Recognition of a Chloroflexota protein domain by a helical minibinder

The target was a Metanogen output domain-containing protein from a Chloroflexota bacterium, or possibly one domain of it. Its site was formed almost entirely by helices, with many aliphatic and aromatic side chains and several charged ones. A 70-residue minibinder engaged it mainly through its first and second helices. All structures and binding effects were computed rather than measured.

Target sequence: MAELNIPKVELQEAIQLALATWGQMCDASFQALADRFGAEEAIEILRPHLEKVGEPAPIFAEMMGITGNDATTIASLFCLYEQEVLKVEGKVTEASPDRVVKESYQCPFQSLSPGFCQAFTLVAEGMGKAINPEYKITTTKMMTAGDSHCEWIIEKK

Starting binder sequence: SLSKEELVKILAQLITLGFFFFRAILFRRGRDIDEEKRKKFEKETRDYIDKFAKEYGFPPEVKEALKSLL

Predicted complex (target, then binder):
């Protein structure tokens, strides 16, 4: 009887495989919407739905000991997801109550479409609004769009 | 082909499930969290799971699976 080669996979590797698969499914779903309506219209169709996904953010932030309502509070929550779940390699380059800038040099989703990153940003906007609507989140560079690294900025409107 | 509403629903479901999964990973890694904070987080998260399941039509099995992560 032939033996199957079934490699062992450590837990963190399994999480990264699940994240990549989930990202591909989300990207494919976005592309289906964008193929029908155009990428810009697809984002606007999705905006109220994906921003709503961010609404529970204050509950989770409080549970994790992330307190306050300024740019550093919102950024700490984003970095918690990026660092501890997604294993994004990155660096905070500016940090103050009014402004945080974060660079990212590797991401499990970096080979997906720019539209996926834009859609994902809608969730981040929802999280930020739920914590403090006086701040905005802007994705200024995307590896999915050909930039050498990703960058987002949280700052007062 | 699927309607606009069906495509939006599928993507909203996928994104919502992903974020509940992310939170579950973080919750398990932080298992020495104060019991009172843990109970509050569990209750509020269950309420959001019910809300999103009603709005986006999660099958009962998926809703219960998400709750079992808590």
């Amino acid at each position: 009887m032939a033996e199957l080669n079934i490699p062992k996979v450590e837990l963190q590797e399994a999480i990264q495989l699940a994240l990549a698969t989930w990202g591909q499914m989300c990207d494919a779903s976005f592309q289906a919407l964008a193929d029908r309506f155009g990428a810009e219209e697809a984002i606007e169709i999705l905006r109220p739905h994906l921003e709503k996904v961010g609404e529970p953010a204050p509950i989770f932030a409080e549970m994790m000991g992330i307190t306050g309502n300024d740019a550093t509070t919102i950024a700490s929550l984003f970095c918690l997801y990026e660092q501890e779940v997604l294993k994004v390699e990155g660096k905070v380059t500016e940090a103050s109550p009014d402004r945080v800038v974060k660079e990212s040099y590797q991401c499990p989703f970096q080979s997906l479409s720019p539209g996926f990153c834009q859609a994902f940003t809608l969730v981040a906007e929802g999280m930020g609004k739920a914590i403090n609507p006086e701040y905005k989140i802007t994705t200024t560079k995307m590896m999915t769009a050909g930039d050498s690294h990703c960058e987002w900025i949280i700052e007062k409107k | 082909s699927l309607s606009k509403e069906e495509l939006v629903k599928i993507l909203a479901q996928l994104i919502t499930l992903g974020f509940f999964f992310f939170r579950a990973i973080l919750f398990r890694r932080g298992r020495d969290i104060d019991e009172e904070k843990r109970k509050k987080f569990e209750k509020e998260t269950r309420d959001y799971i019910d809300k999103f399941a009603k709005e986006y039509g999660f099958p009962p099995e998926v809703k219960e699976a998400l709750k079992s992560l808590l």

1. The starting binder served as the first working design. F41R replaced a phenylalanine in its second helix that lay against target Phe60 and Met63. The mutation appeared to leave predicted affinity lower. Arginine kept only the Met63 contact, suggesting that a charged group was a poor substitute for a ring on this nonpolar patch.

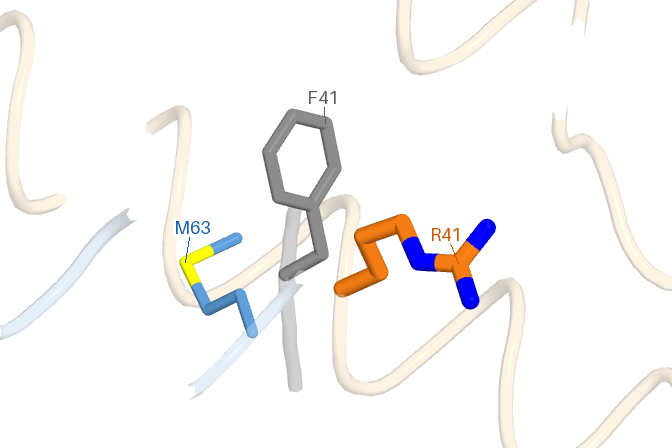
F41R is shown near target Met63, with the old binder laid onto the new pose, the old side chain gray, the new one orange and target residues blue. Only one of the repeated predictions is pictured each time, with dashes for its possible hydrogen bonds; a bond that most other predictions lack is treated as absent in the text.

2. L14A shortened a first-helix leucine that touched target Met25 and Cys26 and shared a backbone hydrogen bond with Trp22. When it was introduced into the working design, modelled binding declined. The hydrogen bond survived, but both packing contacts disappeared, probably because a methyl group could not span the gap.

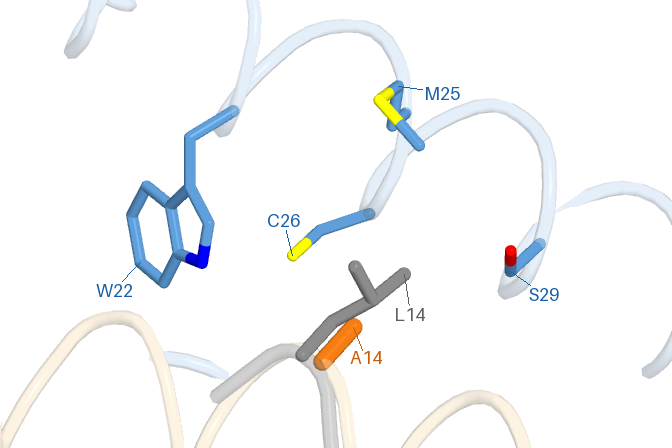
L14A is shown with target Trp22, Met25, Cys26 and Ser29.

3. L26Y altered a leucine late in the first helix, set among target Phe60, Leu80, Tyr81, Glu84 and Val85. In a word, the prediction was worse. Tyrosine reached target Met64 but lost Leu80 and Tyr81, while binder Phe22 also changed partners. The larger, more polar ring may have disturbed a close fit.

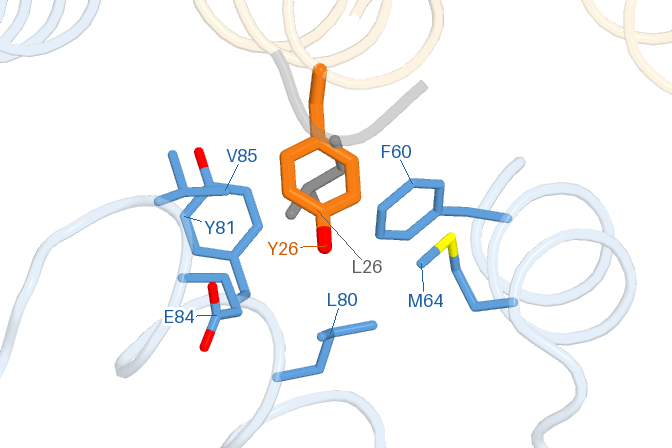
L26Y is shown among target Phe60, Met64, Leu80, Tyr81, Glu84 and Val85.

4. K37R exchanged a second-helix lysine that only grazed target Met63. Predicted affinity seemed to stay about where it was, and the mutation was not kept. Arginine merely brushed target Glu62, Met63 and Gly65, consistent with a peripheral position.

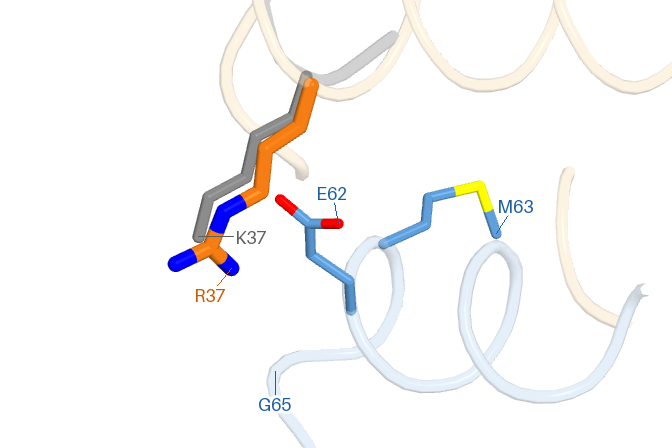
K37R is shown beside target Glu62, Met63 and Gly65.

5. S1H changed the binder's first residue, which made marginal contact with target Arg36. With histidine in place, computed binding held steady, and serine was retained. The contact remained marginal, so the ring apparently added little.

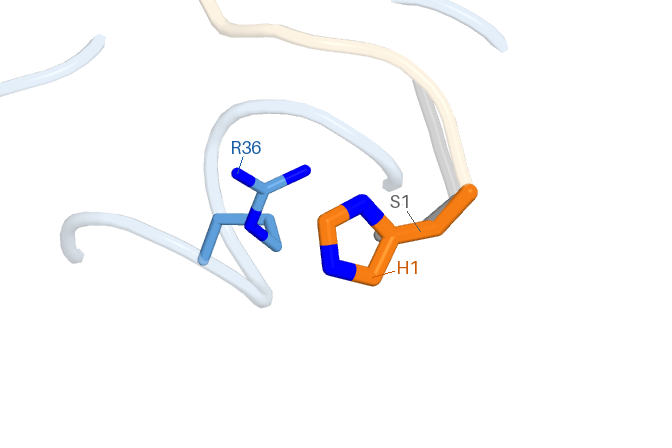
S1H is shown near target Arg36.

6. L11F enlarged a first-helix residue lodged against target Cys26, Ser29, Phe30 and Leu46. The predicted result was, in short, better, and this mutant became the working design. Phenylalanine preserved all four contacts and added target Leu50 and Ala119. It probably filled nonpolar space that leucine had left open.

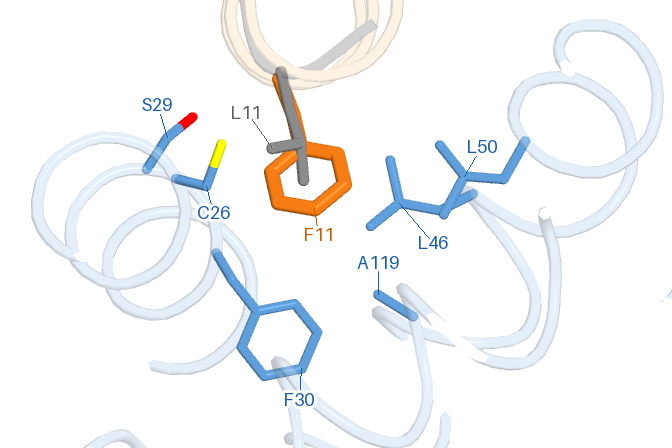
L11F is shown among target Cys26, Ser29, Phe30, Leu46, Leu50 and Ala119.

7. K40A replaced a second-helix lysine that formed a salt bridge with target Glu62. The mutant appeared to have lower predicted affinity. Alanine made no lasting contact, and binder Phe41 and Tyr48 parted from target Ile59. The ion pair may have helped seat this helix.

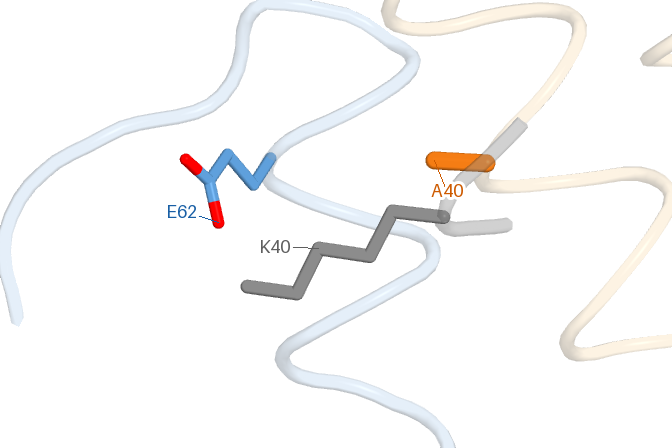
K40A is shown with target Glu62.

8. K4H, L7I and R23L were made together in the first helix. Binder Lys4 had rested on target Phe37 and Ile45, and binder Leu7 on Ala32 and Leu33. Binder Arg23 had met target Pro56, Phe60 and Tyr81, hydrogen-bonding to the last. When the three mutations entered the working design, modelled binding fell. Isoleucine kept both of its partners, but histidine retained only Phe37 and leucine only Phe60. Loss of arginine's reach and hydrogen bond was a plausible cause, though no mutation was tested alone.

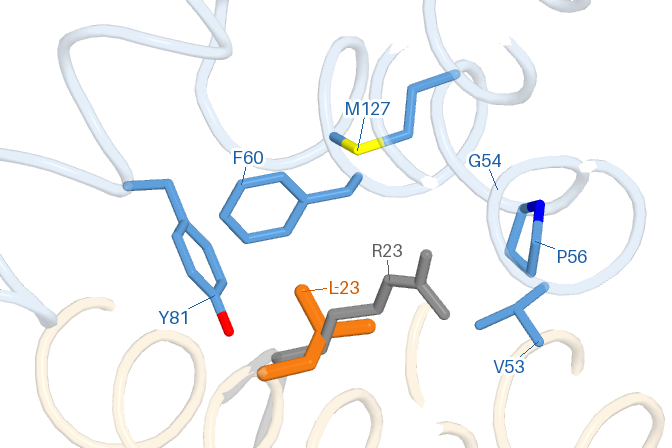
R23L is shown with target Val53, Gly54, Pro56, Phe60, Tyr81 and Met127.

9. E55V replaced a second-helix glutamate that lay along target Lys52 and formed a salt bridge with it. The computed verdict, in a word, was worse. Valine found no stable partner, presumably lacking both the length and the charge to engage the lysine.

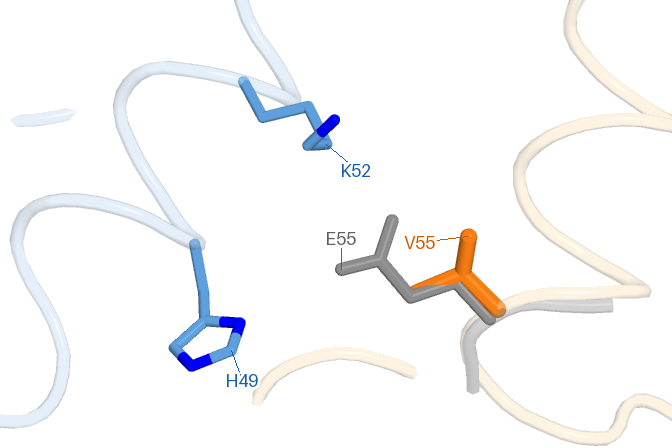
E55V is shown near target His49 and Lys52.

10. A12M lengthened a first-helix residue that had no persistent target contact. It appeared to leave predicted affinity higher and was carried forward. Methionine reached target His49 and Leu50, the latter also a partner of binder Phe11. Its flexible chain likely extended this nonpolar cluster enough to outweigh contacts lost elsewhere.

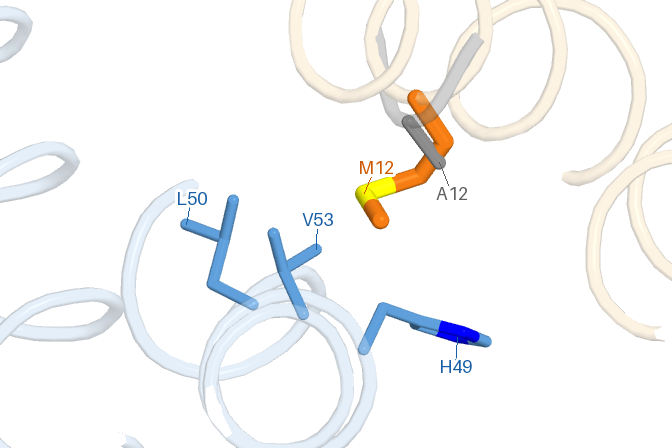
A12M is shown with target His49, Leu50 and Val53.

11. F22M, Y48E and P60E changed one residue in each binder helix. Binder Phe22 had nestled among target Leu19, Trp22, Tyr81, Val85 and Leu86, and binder Tyr48 had touched target Glu55 and Pro56. Binder Pro60 had no regular partner. On their introduction, predicted binding improved, and all three joined the working design. Methionine kept the ring's partners, Glu48 retained target Pro56, and Glu60 stayed out of contact. Binder Phe19, Phe21 and Ile25 gained packing, although binder Lys51 lost its salt bridge to target Glu55. A pliable methionine may have let its neighbours settle, but the gain could not be assigned to any one mutation.

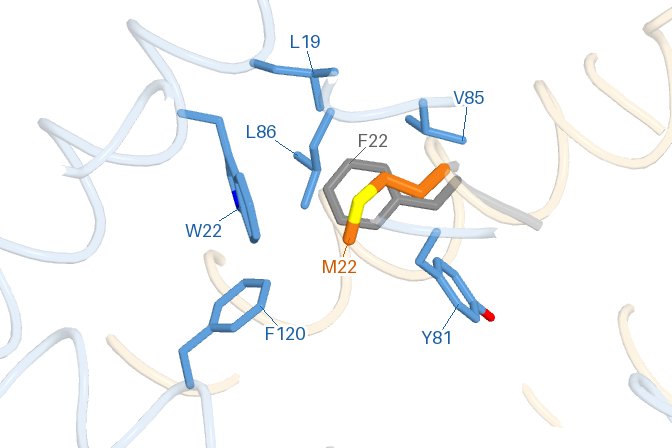
F22M is shown among target Leu19, Trp22, Tyr81, Val85, Leu86 and Phe120.

12. The next mutant combined M12R, K51D and E55Q. Binder Met12 had contacted target His49 and Leu50, binder Lys51 had skimmed target Lys52 and Glu55, and the binder's own Glu55 had paired with that lysine. Put briefly, the prediction was far worse. Arginine touched target His49 and Val53 but not Leu50, and neither Asp51 nor Gln55 held a target contact. Lost nonpolar packing and a broken salt bridge may have compounded each other, in keeping with A12M and E55V, but their shares were unresolved.

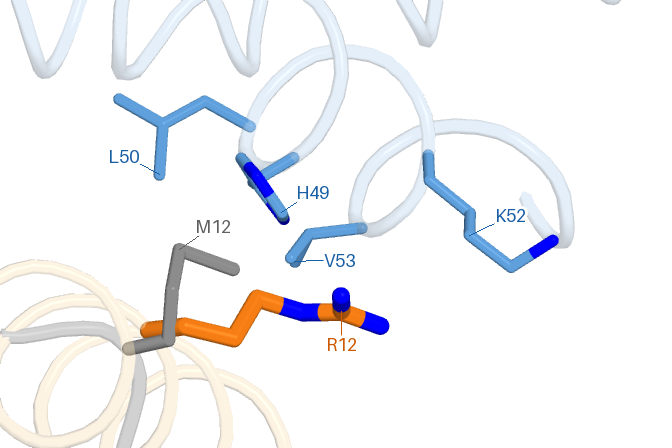
M12R is shown with target His49, Leu50, Lys52 and Val53.

13. V8H, G18Y and K51Y introduced three rings. Binder Val8 had lain against target Leu46 and His49, while binder Gly18 had only grazed target Trp22, as binder Lys51 had target Lys52 and Glu55. Together they seemed to leave computed affinity lower. Histidine kept only target His49, and Tyr51 met Lys52. Tyr18 contacted target Leu19, Trp22, Phe109 and Phe120 and hydrogen-bonded to the Leu19 backbone, yet binder Ile15 and Phe19 lost their hold on Trp22. The added bulk may have displaced existing packing, although the mutations were not separated.

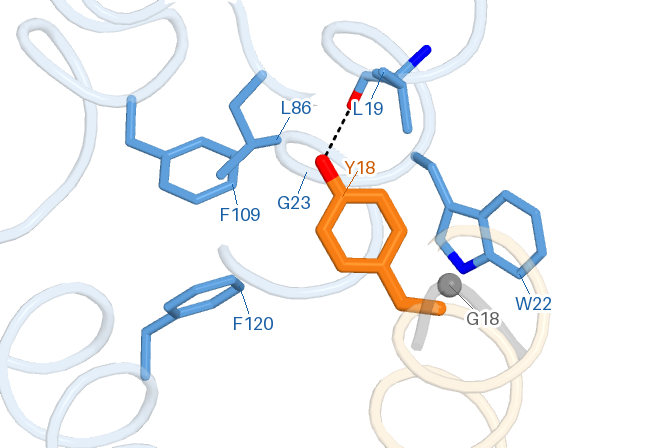
G18Y is shown among target Leu19, Trp22, Gly23, Leu86, Phe109 and Phe120.

14. L7Y replaced a leucine early in the first helix that touched target Leu33. When it was introduced, modelled binding was essentially unchanged, and leucine stayed. Tyrosine spread across target Ala32, Leu33, Arg36 and Phe37. The contacts did not explain why this wider footprint brought no gain.

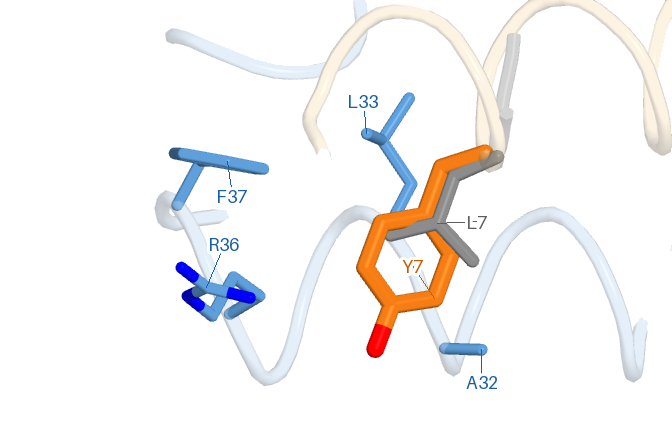
L7Y is shown with target Ala32, Leu33, Arg36 and Phe37.

15. G30L added a side chain in the loop after the first helix, where glycine had no consistent target contact. The predicted effect was, in a word, neutral, and the mutation was not adopted. Leucine reached target Met64 and Leu80, a gain perhaps offset by contacts lost at binder Phe19 and Met22.

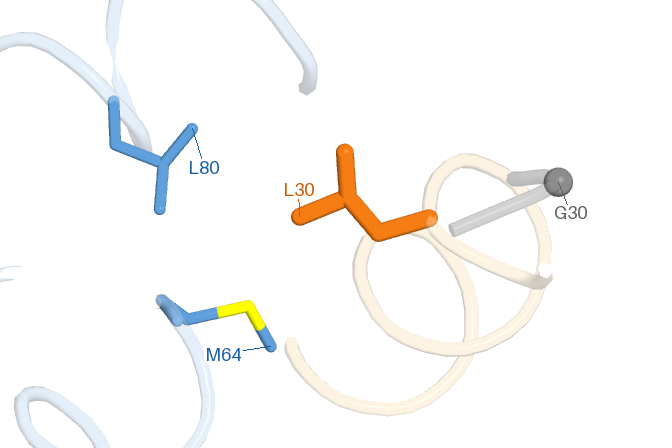
G30L is shown beside target Met64 and Leu80.

16. S1H recurred in the current working design, whose serine still lightly touched target Arg36. It appeared to leave predicted affinity much as before and was not kept. Histidine formed no lasting contact, again suggesting that this terminal side chain mattered little.

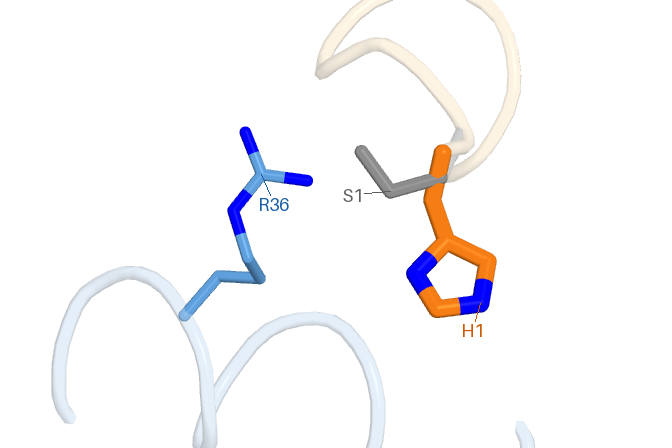
S1H is shown with target Arg36.

The best design overall was mutant 11, carrying L11F, A12M, F22M, Y48E and P60E. It was predicted to bind far better than the starting binder, and its interface was modelled with confidence.

Final binder sequence: SLSKEELVKIFMQLITLGFFFMRAILFRRGRDIDEEKRKKFEKETRDEIDKFAKEYGFPEEVKEALKSLL

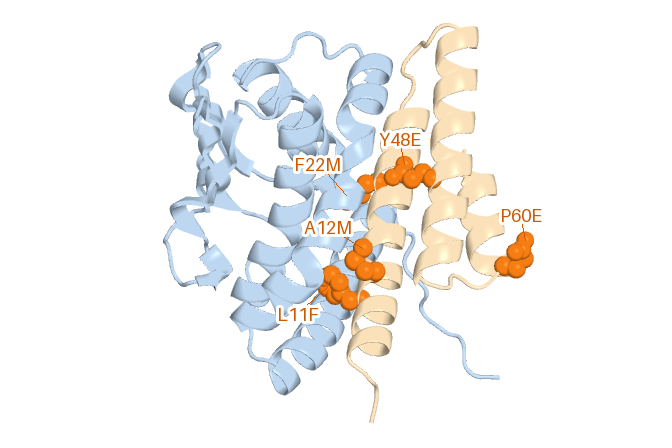
The final complex is shown with the target pale blue, the binder pale orange and the side chains that differ from the start as orange spheres.

For this target, the predictions favored a first helix with a closely fitted nonpolar face. On the binder, this meant an aromatic ring at position 11 and methionine at 12, both reaching target Leu50, with leucines at 14 and 26. Binder Ile15 and Phe19, never varied, packed around target Trp22, as did Met22, which was favored as part of a triple mutant. In the second helix, the predictions preferred phenylalanine at 41 against target Phe60 and Met63, and glutamate at 55 opposite target Lys52. Lysine also outperformed alanine at 40, although its salt bridge was absent from the final model.

The changes to avoid, by the same predictions, were trimming binder position 14, placing tyrosine at 26 or arginine at 41, and removing the charge at 40 or 55. Arginine at 12, tyrosine at 18 and leucine at 23 were suspect, but appeared only in combinations. Larger side chains at 1, 7, 30 and 37 brought no predicted benefit, even where they touched more of the target.